# Minibinder design against a DNA-binding protein from Actinomycetes

Target sequence: MSTERASTPDTTRSRSRKSSPQPTLADIRKWPATVSVPKAASAIGCSKSHLHERIKRGDSPVKTIPLGTRHVVITADLVRLLSGAPSLGSEETQQAA

Starting minibinder: SYEEVVEKVADEAMEILKKIGDPKEIVKKLREKESKASSEELRLAFKAAAIRLRVLFLIGVIPPEDIMKEKIKRYIKDYLEFVKENQ

Co-folded model of the target and the binder:
């Protein structure tokens, strides 16, 4: 029954809006422990060039690890940033608000 | 109601963005709306909007108005779906 797939002009059925460059939080939680800068930039919603510049000047919004001349982003920190947890420490009834 | 909540919150976030120039105050206003929200869905949507704007302000990339609203709406939807699947 392979003929049931109408592979012609309906490639739109591939959920292009879902497969847009911006991954969901659910997707990101499945990522490896570190990811490339371009991949992290897509999750944040900025260009890879922008994130590279932030890392170069020491102003990255997420933790990175240098690997030679490149950097990788720590996925757990990316998830923390994007999930908007006010950090695990800010819920403990502190005056910091 | 889901789509209505997303649109409503995105509109309110854009109104706040237009009126207030201080990023810290914009996020604070959204957190106030979150705390006063009449439903869980509305509260989570305001929380999502605050998260999205905080991240965009942190990276310093402020897109044009129509693109900004679409980014907020998309993120609210993703956040609501994420929370639903994990709670």
């Amino acid at each position: 029954m392979s003929t049931e797939r109408a592979s012609t002009p309906d490639t739109t059925r591939s959920r292009s809006r879902k497969s847009s460059p911006q991954p969901t939080l659910a997707d990101i939680r499945k990522w490896p422990a570190t990811v490339s800068v371009p991949k992290a930039a897509s999750a944040i919603g900025c260009s890879k060039s922008h994130l590279h510049e932030r890392i170069k000047r020491g102003d990255s919004p997420v933790k990175t690890i240098p690997l030679g001349t490149r950097h990788v982003v720590i996925t757990a920190d990316l998830v923390r940033l994007l999930s908007g947890a006010p950090s695990l420490g800010s819920e403990e009834t502190q005056q910091a608000a | 109601s889901y789509e209505e909540v997303v649109e409503k919150v995105a509109d309110e976030a854009m109104e706040i963005l237009k009126k207030i120039g201080d990023p810290k105050e914009i996020v604070k206003k959204l957190r106030e709306k979150e705390s006063k929200a009449s439903s869980e869905e509305l509260r989570l949507a305001f929380k999502a909007a605050a998260i999205r704007l905080r991240v965009l302000f942190l990276i310093g990339v402020i897109p044009p108005e129509d693109i900004m609203k679409e980014k907020i709406k998309r993120y609210i939807k993703d956040y609501l779906e994420f929370v639903k699947e994990n709670q």

All structures and binding effects described here are computational predictions, with no experimental measurement behind them.

## Ala49Val/Tyr79Phe

With Ala49Val/Tyr79Phe, the candidate ranks far higher than the starting design and becomes the reference. The start has no reliable placement on the target, whereas this binder docks with Phe79, in helix 4, against target Ser83. Val49, in helix 3, makes no consistent target contact. Losing the tyrosine hydroxyl may make position 79 easier to bury, but either substitution could be responsible.

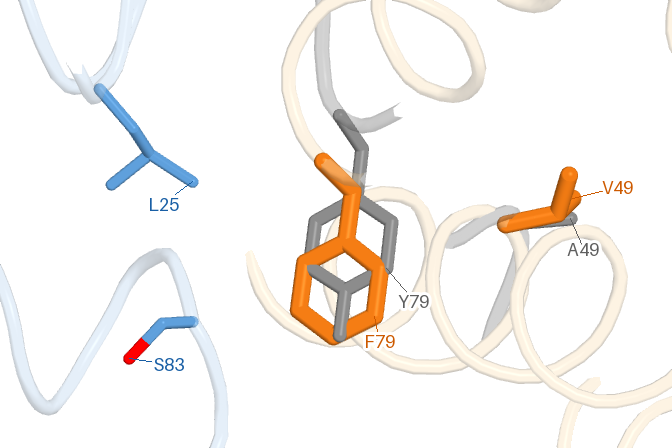
Tyr79Phe and Ala49Val near target Leu25 and Ser83, with old side chains in gray, new ones in orange and target residues in blue. Throughout, dashed lines are the polar contacts of just the one model drawn; some don't hold up in repeat predictions, and the text doesn't count them.

## Ile59Lys/Asp78Leu

Ile59Lys/Asp78Leu ranks far below the reference and has no dependable binding mode. In the reference, binder Ile59 in helix 3 rests against target Ile44, Cys46, His50 and Pro61, with a backbone hydrogen bond to His50. Binder Asp78 in helix 4 lies against target Thr24 and Leu25 and hydrogen bonds to the Leu25 backbone. Lysine brings charge to a largely nonpolar patch and leucine cannot accept that bond, so both are plausible causes.

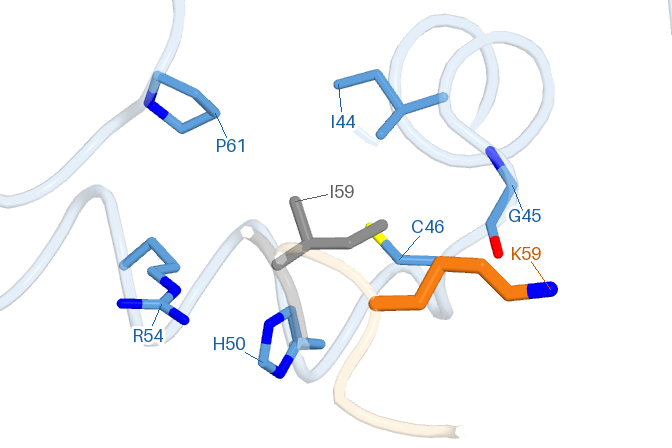
Ile59Lys beside target Ile44, Cys46, His50 and Pro61.

## Arg74Met/Phe82Ile

The modelled interface deteriorates sharply with Arg74Met/Phe82Ile, both in helix 4, and the docking becomes uncertain. Methionine cannot replace the hydrogen bond from binder Arg74 to the backbone of target Gln22. Binder Phe82 spans target Leu25, Arg29, Val79 and Ser83, a surface that the shorter, branched isoleucine may cover poorly.

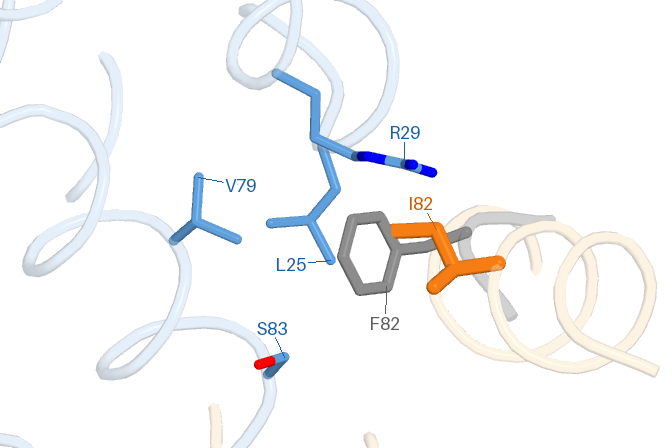
Phe82Ile with target Leu25, Arg29, Val79 and Ser83.

## Arg52Gln/Leu56Tyr

Arg52Gln/Leu56Tyr, in helix 3, is predicted to impair binding severely, leaving no well-defined complex. In the reference, binder Arg52 leans on target Leu82 and binder Leu56 just grazes target Ile44. Glutamine may lack the reach of arginine, or tyrosine may be too bulky.

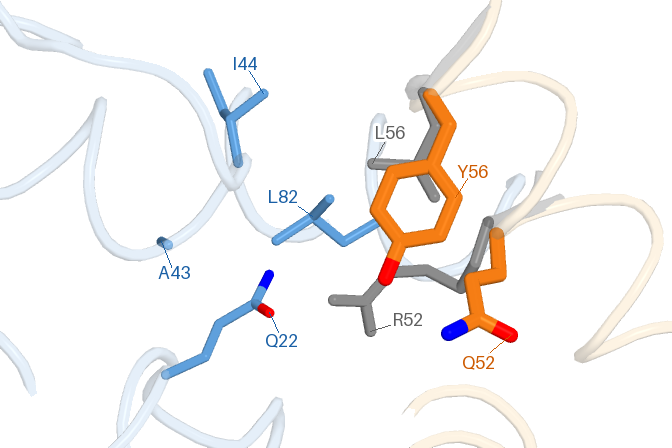
Arg52Gln and Leu56Tyr, overlaid on the reference pose, near target Ala43, Ile44 and Leu82.

## Ile51Tyr/Asn86Glu

Ile51Tyr/Asn86Glu ranks much lower. Binder Ile51 in helix 3 sits against target Leu82, Ser83 and Gly84, of which tyrosine keeps only Gly84, suggesting that its ring fits poorly. At the end of helix 4, Asn86 hydrogen bonds to target Arg29, while glutamate scarcely reaches that residue despite their opposite charges.

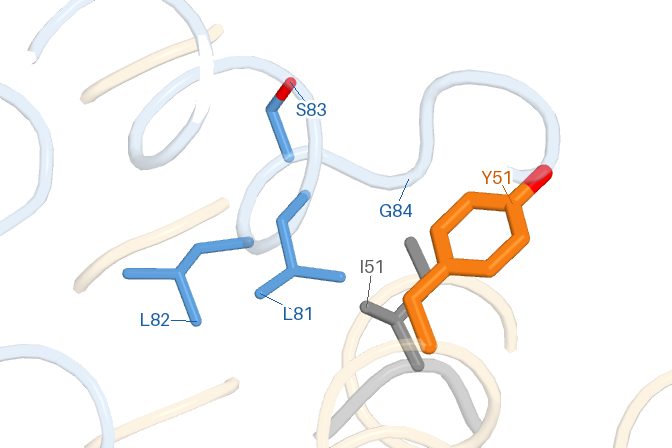
Ile51Tyr next to target Leu82, Ser83 and Gly84.

## Ile59Val/Asp78Met

For Ile59Val/Asp78Met, the modelled interface deteriorates greatly, and the binder finds no reliable position. Valine stays hydrophobic but shortens the side chain facing target Ile44, Cys46, His50 and Pro61. Methionine removes the carboxylate that bonds to the target Leu25 backbone, which looks the more disruptive change chemically.

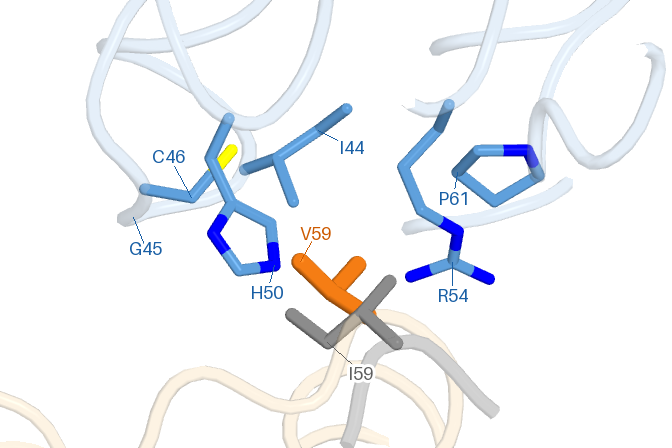
Ile59Val among target Ile44, Cys46, His50 and Pro61.

## Asp78Leu/Glu85Lys

The candidate carrying Asp78Leu/Glu85Lys ranks far lower and cannot be placed with confidence. Binder Glu85 in helix 4 only brushes target Ala26 and Arg29, though lysine there could repel the arginine. Asp78 is the common thread with earlier candidates: a nonpolar replacement probably leaves the target Leu25 backbone NH without a partner.

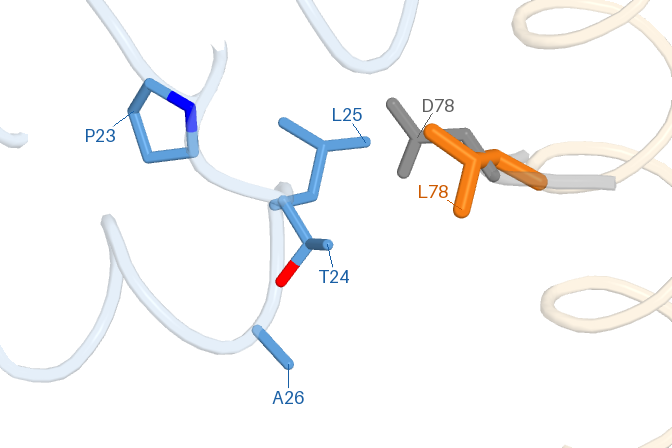
Asp78Leu beside target Pro23, Thr24, Leu25 and Ala26.

## Arg31Lys/Arg52Tyr/Val55Glu

A large loss of binding is predicted for Arg31Lys/Arg52Tyr/Val55Glu, which has no settled pose. Binder Arg31 in helix 2 has only a glancing contact with target Ala96. The likelier causes are in helix 3, where tyrosine replaces the flexible Arg52 against target Leu82, and glutamate brings charge to where Val55 meets target Leu81 and Leu82.

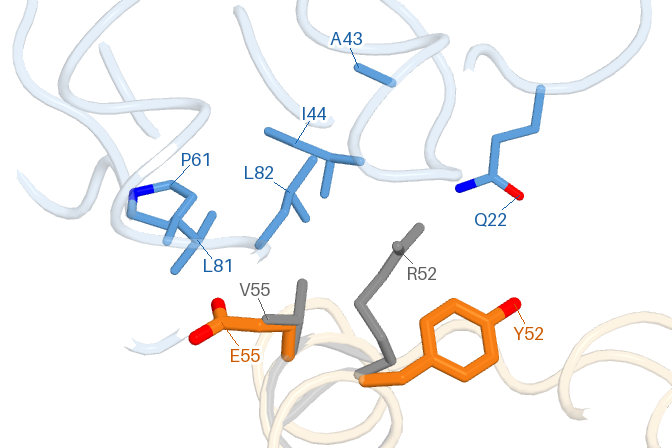
Val55Glu and Arg52Tyr, overlaid on the reference pose, near target Ile44, Leu81 and Leu82.

## Phe82His/Asn86Leu

Phe82His/Asn86Leu ranks about level with the reference, which stays in place. Binder His82 keeps target Leu25 and Ser83 but loses Arg29 and Val79. Leu86 gives up the hydrogen bond to target Arg29, while binder Glu85 gains a salt bridge to it. The flat histidine ring may partly stand in for phenylalanine, with the salt bridge offsetting the losses.

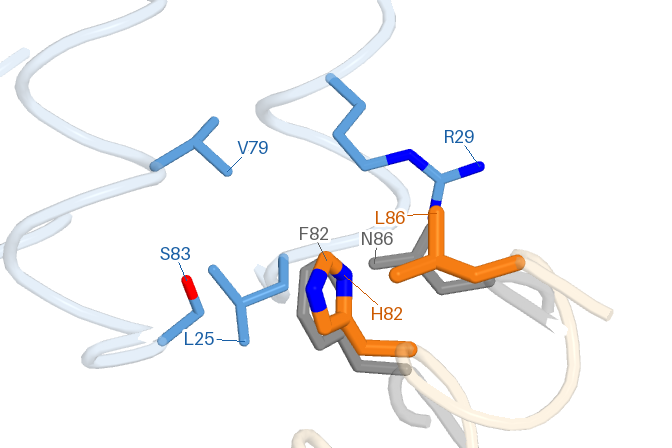
Phe82His and Asn86Leu with target Leu25, Arg29, Val79 and Ser83.

## Ile59Val/Tyr75Trp

Ile59Val/Tyr75Trp is predicted to improve binding and is carried forward as the reference. In helix 4, Trp75 hydrogen bonds to target Gln22, which tyrosine only skimmed. Val59 retains target Pro61 and the backbone bond to His50 but loses the other packing of isoleucine, while binder Val55 and Leu56 settle onto target Ile44. Valine is thus acceptable here, pointing to Asp78Met as the likely problem in their earlier pairing.

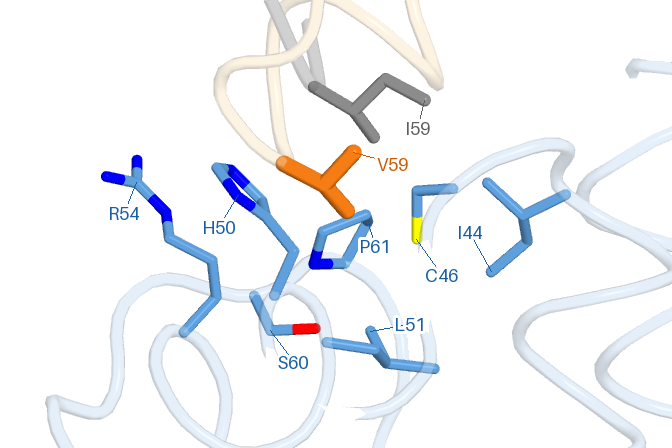
Ile59Val near target Ile44, Cys46, His50 and Pro61.

## Arg74Asp/Asp78Asn

With Arg74Asp/Asp78Asn, the modelled interface deteriorates markedly. Binder Asn78 preserves the contacts with target Thr24 and Leu25, including the backbone hydrogen bond, while Asp74 loses arginine's light touch on target Pro21. Target Ile44 trades binder Val55 and Leu56 for Val59. These modest shifts do not readily explain so large a drop, and the altered charges may matter.

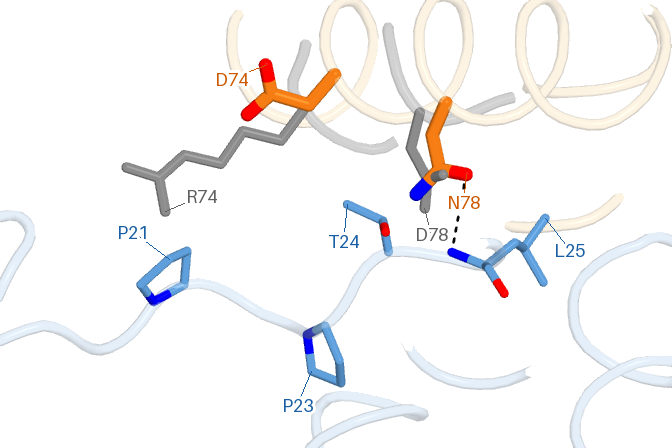
Asp78Asn and Arg74Asp along target Pro21, Pro23, Thr24 and Leu25.

## Arg43Glu/Lys71Arg/Phe82Val

Arg43Glu/Lys71Arg/Phe82Val falls far down the ranking, with no trustworthy docking. In the reference, binder Arg43 in helix 3 makes no lasting target contact, and Lys71 in helix 4 hardly meets target Gln22. Suspicion therefore falls on Phe82Val, which, like isoleucine before it, replaces a flat ring with a branched side chain over target Leu25, Arg29, Val79 and Ser83.

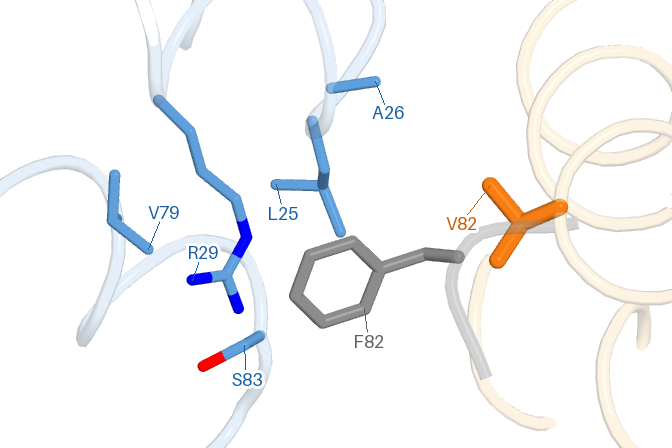
Phe82Val facing target Leu25, Arg29, Val79 and Ser83.

## Phe79Tyr/Phe82Glu

Phe79Tyr/Phe82Glu is predicted to impair binding greatly. The restored Tyr79 only skims target Leu25 and Ser83, where phenylalanine sat firmly against Ser83. Binder Glu82 keeps target Leu25 and forms a salt bridge with Arg29, but loses Val79 and Ser83. In helix 3, Leu56 leaves target Ile44, and Leu58 and Val59 leave target Pro61. The salt bridge apparently cannot make up for the lost packing.

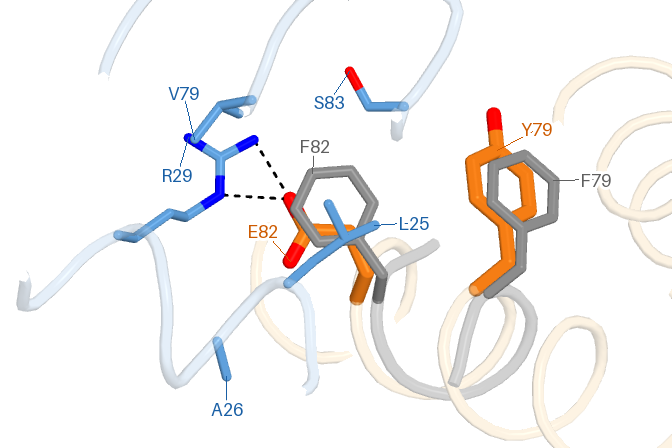
Phe82Glu and Phe79Tyr with target Leu25, Arg29, Val79 and Ser83.

## Arg43Ser/Val55Ile/Leu56His

Arg43Ser/Val55Ile/Leu56His ranks lower, and the pose shifts. Binder position 43 still has no regular target contact. Ile55 holds target Leu81 and Leu82 but loses Ile44, His56 moves from target Ile44 to Gly45, and binder Leu58 comes off target Pro61. Extra bulk at 55 or a polar ring at 56 may stop helix 3 from seating closely.

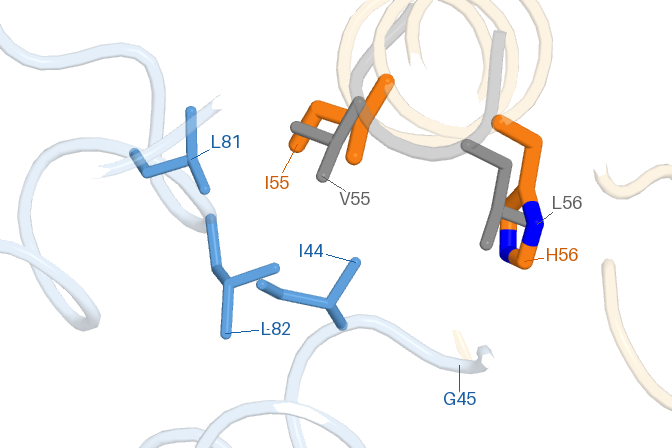
Val55Ile and Leu56His near target Ile44, Gly45, Leu81 and Leu82.

## Val5Thr/Val55Ala/Ile67Gly

The modelled interface improves with Val5Thr/Val55Ala/Ile67Gly, making this candidate the reference. Binder positions 5, in helix 1, and 67, in a loop, have no consistent target contact before or after. Ala55 keeps target Leu81 and gives up Ile44 and Leu82, while binder Arg52 gains a hydrogen bond to the target Ala43 backbone and Val59 reaches target Ile44. A smaller residue may let helix 3 sit closer, although the other substitutions could contribute indirectly.

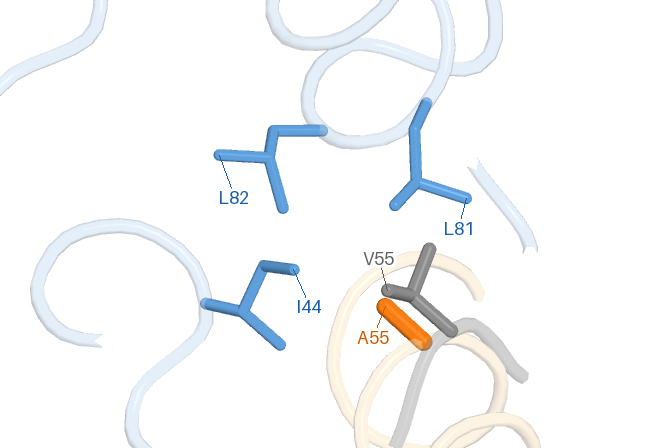
Val55Ala with target Ile44, Leu81 and Leu82.

## Leu58Ile/Asp78Asn

Leu58Ile/Asp78Asn ranks far lower and loses any well-defined pose. Binder Leu58 in helix 3 rests on target Pro61 and makes a backbone hydrogen bond to Arg54, an arrangement that branching nearer the backbone could disturb. Asparagine at 78 can bond to the target Leu25 backbone, as seen earlier, but may be a weaker acceptor than charged aspartate.

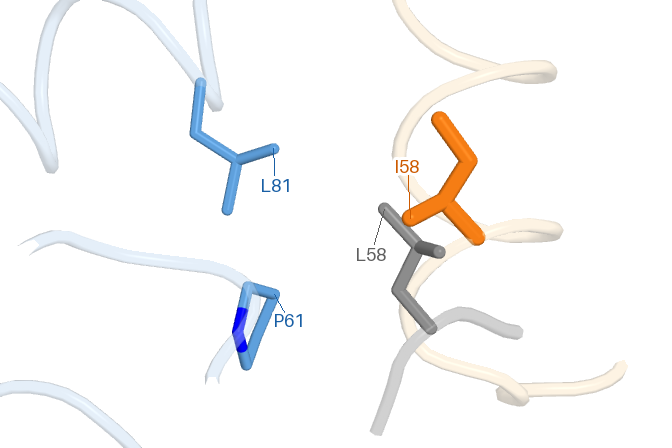
Leu58Ile beside target Pro61 and Leu81.

## Asp11Asn/Leu42Glu

Predicted binding is heavily impaired by Asp11Asn/Leu42Glu. Neither binder position, in helices 1 and 3 respectively, contacts the target consistently, yet Val59 loses target Ile44 and Phe82 loses target Arg29. No direct contact accounts for this, so an effect on the binder's own fold is possible.

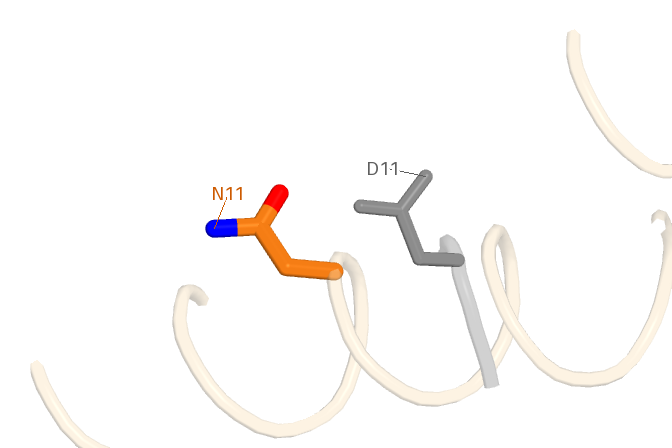
Asp11Asn, with the previous binder overlaid on the new pose and no target residue close enough to draw.

## Arg52Trp/Leu58Tyr/Gly60Tyr

Under Arg52Trp/Leu58Tyr/Gly60Tyr, the modelled interface deteriorates severely, and no convincing complex remains. The substitutions remove binder Arg52, which bonds to the target Ala43 backbone and leans on Leu82, and Leu58, which covers target Pro61. Gly60, in the loop after helix 3, just brushes target His50 and Arg54. Large rings may crowd this face, and the turn may need glycine's flexibility.

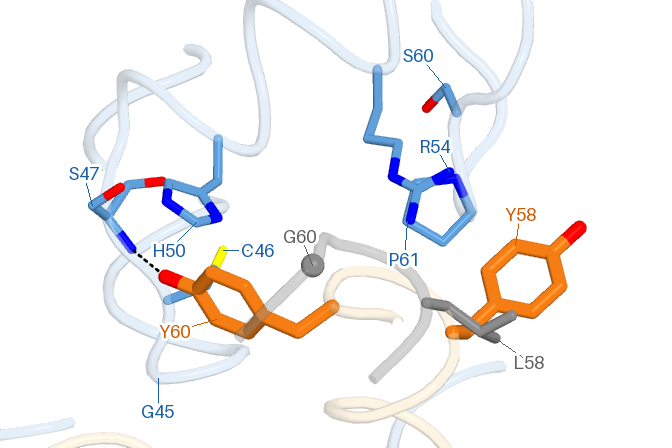
Leu58Tyr and Gly60Tyr near target Cys46, His50, Arg54 and Pro61.

## Trp75Asp/Phe82Tyr

Trp75Asp/Phe82Tyr ranks much lower, with its placement unresolved. Aspartate removes the indole through which binder Trp75 hydrogen bonds to target Gln22. Tyrosine keeps a ring at 82 but adds a hydroxyl that may not fit against target Leu25, Arg29 and Ser83. Their effects cannot be separated.

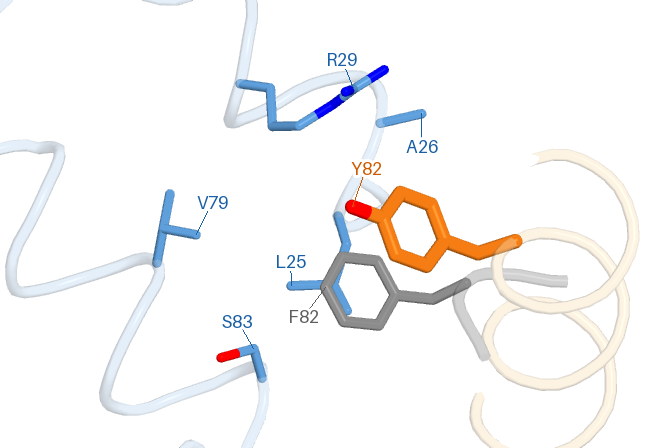
Phe82Tyr with target Leu25, Arg29, Val79 and Ser83.

## Final design

The best design is the last reference, which ranks far above the start and has a confidently predicted interface. It carries Val5Thr/Ala49Val/Val55Ala/Ile59Val/Ile67Gly/Tyr75Trp/Tyr79Phe.

Final sequence: SYEETVEKVADEAMEILKKIGDPKEIVKKLREKESKASSEELRLAFKAVAIRLRALFLVGVIPPEDGMKEKIKRWIKDFLEFVKENQ

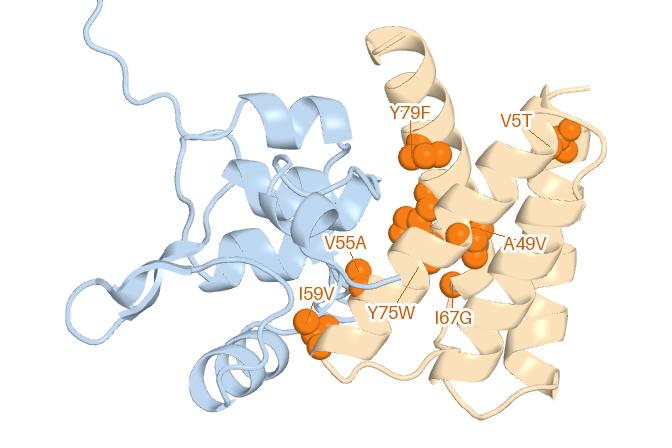
The final complex, with the target in pale blue, the binder in pale orange and side chains that differ from the start as orange spheres.

## What the predictions favor

Because substitutions came in groups, these preferences are inferences. On binder helix 3, the predictions favor compact aliphatic side chains: Ile51 on target Leu82, Ser83 and Gly84, Ala55 on Leu81, Leu56 on Ile44 and Gly45, Leu58 on Pro61, and Val59 on Ile44, Cys46 and Pro61. Binder Val61 extends this face to target Cys46 and His50. Hydrogen bonds run from Arg52 to the target Ala43 backbone and from the Leu58 backbone to target Arg54.

On helix 4, they favor Asp78 as an acceptor for the target Leu25 backbone, since every candidate replacing it ranks far lower. Rings suit the nearby positions: Trp75 bonding to target Gln22, Phe79 on Ser83, and Phe82 on Leu25, Arg29 and Ser83. Binder Arg74 rests on target Pro21, and Asn86 bonds to target Arg29, though one candidate holds its rank with Phe82His/Asn86Leu.

The predictions argue against adding rings or charges to the contact face of helix 3, placing branched or acidic residues at binder position 82, and assuming that positions away from the target can be changed freely.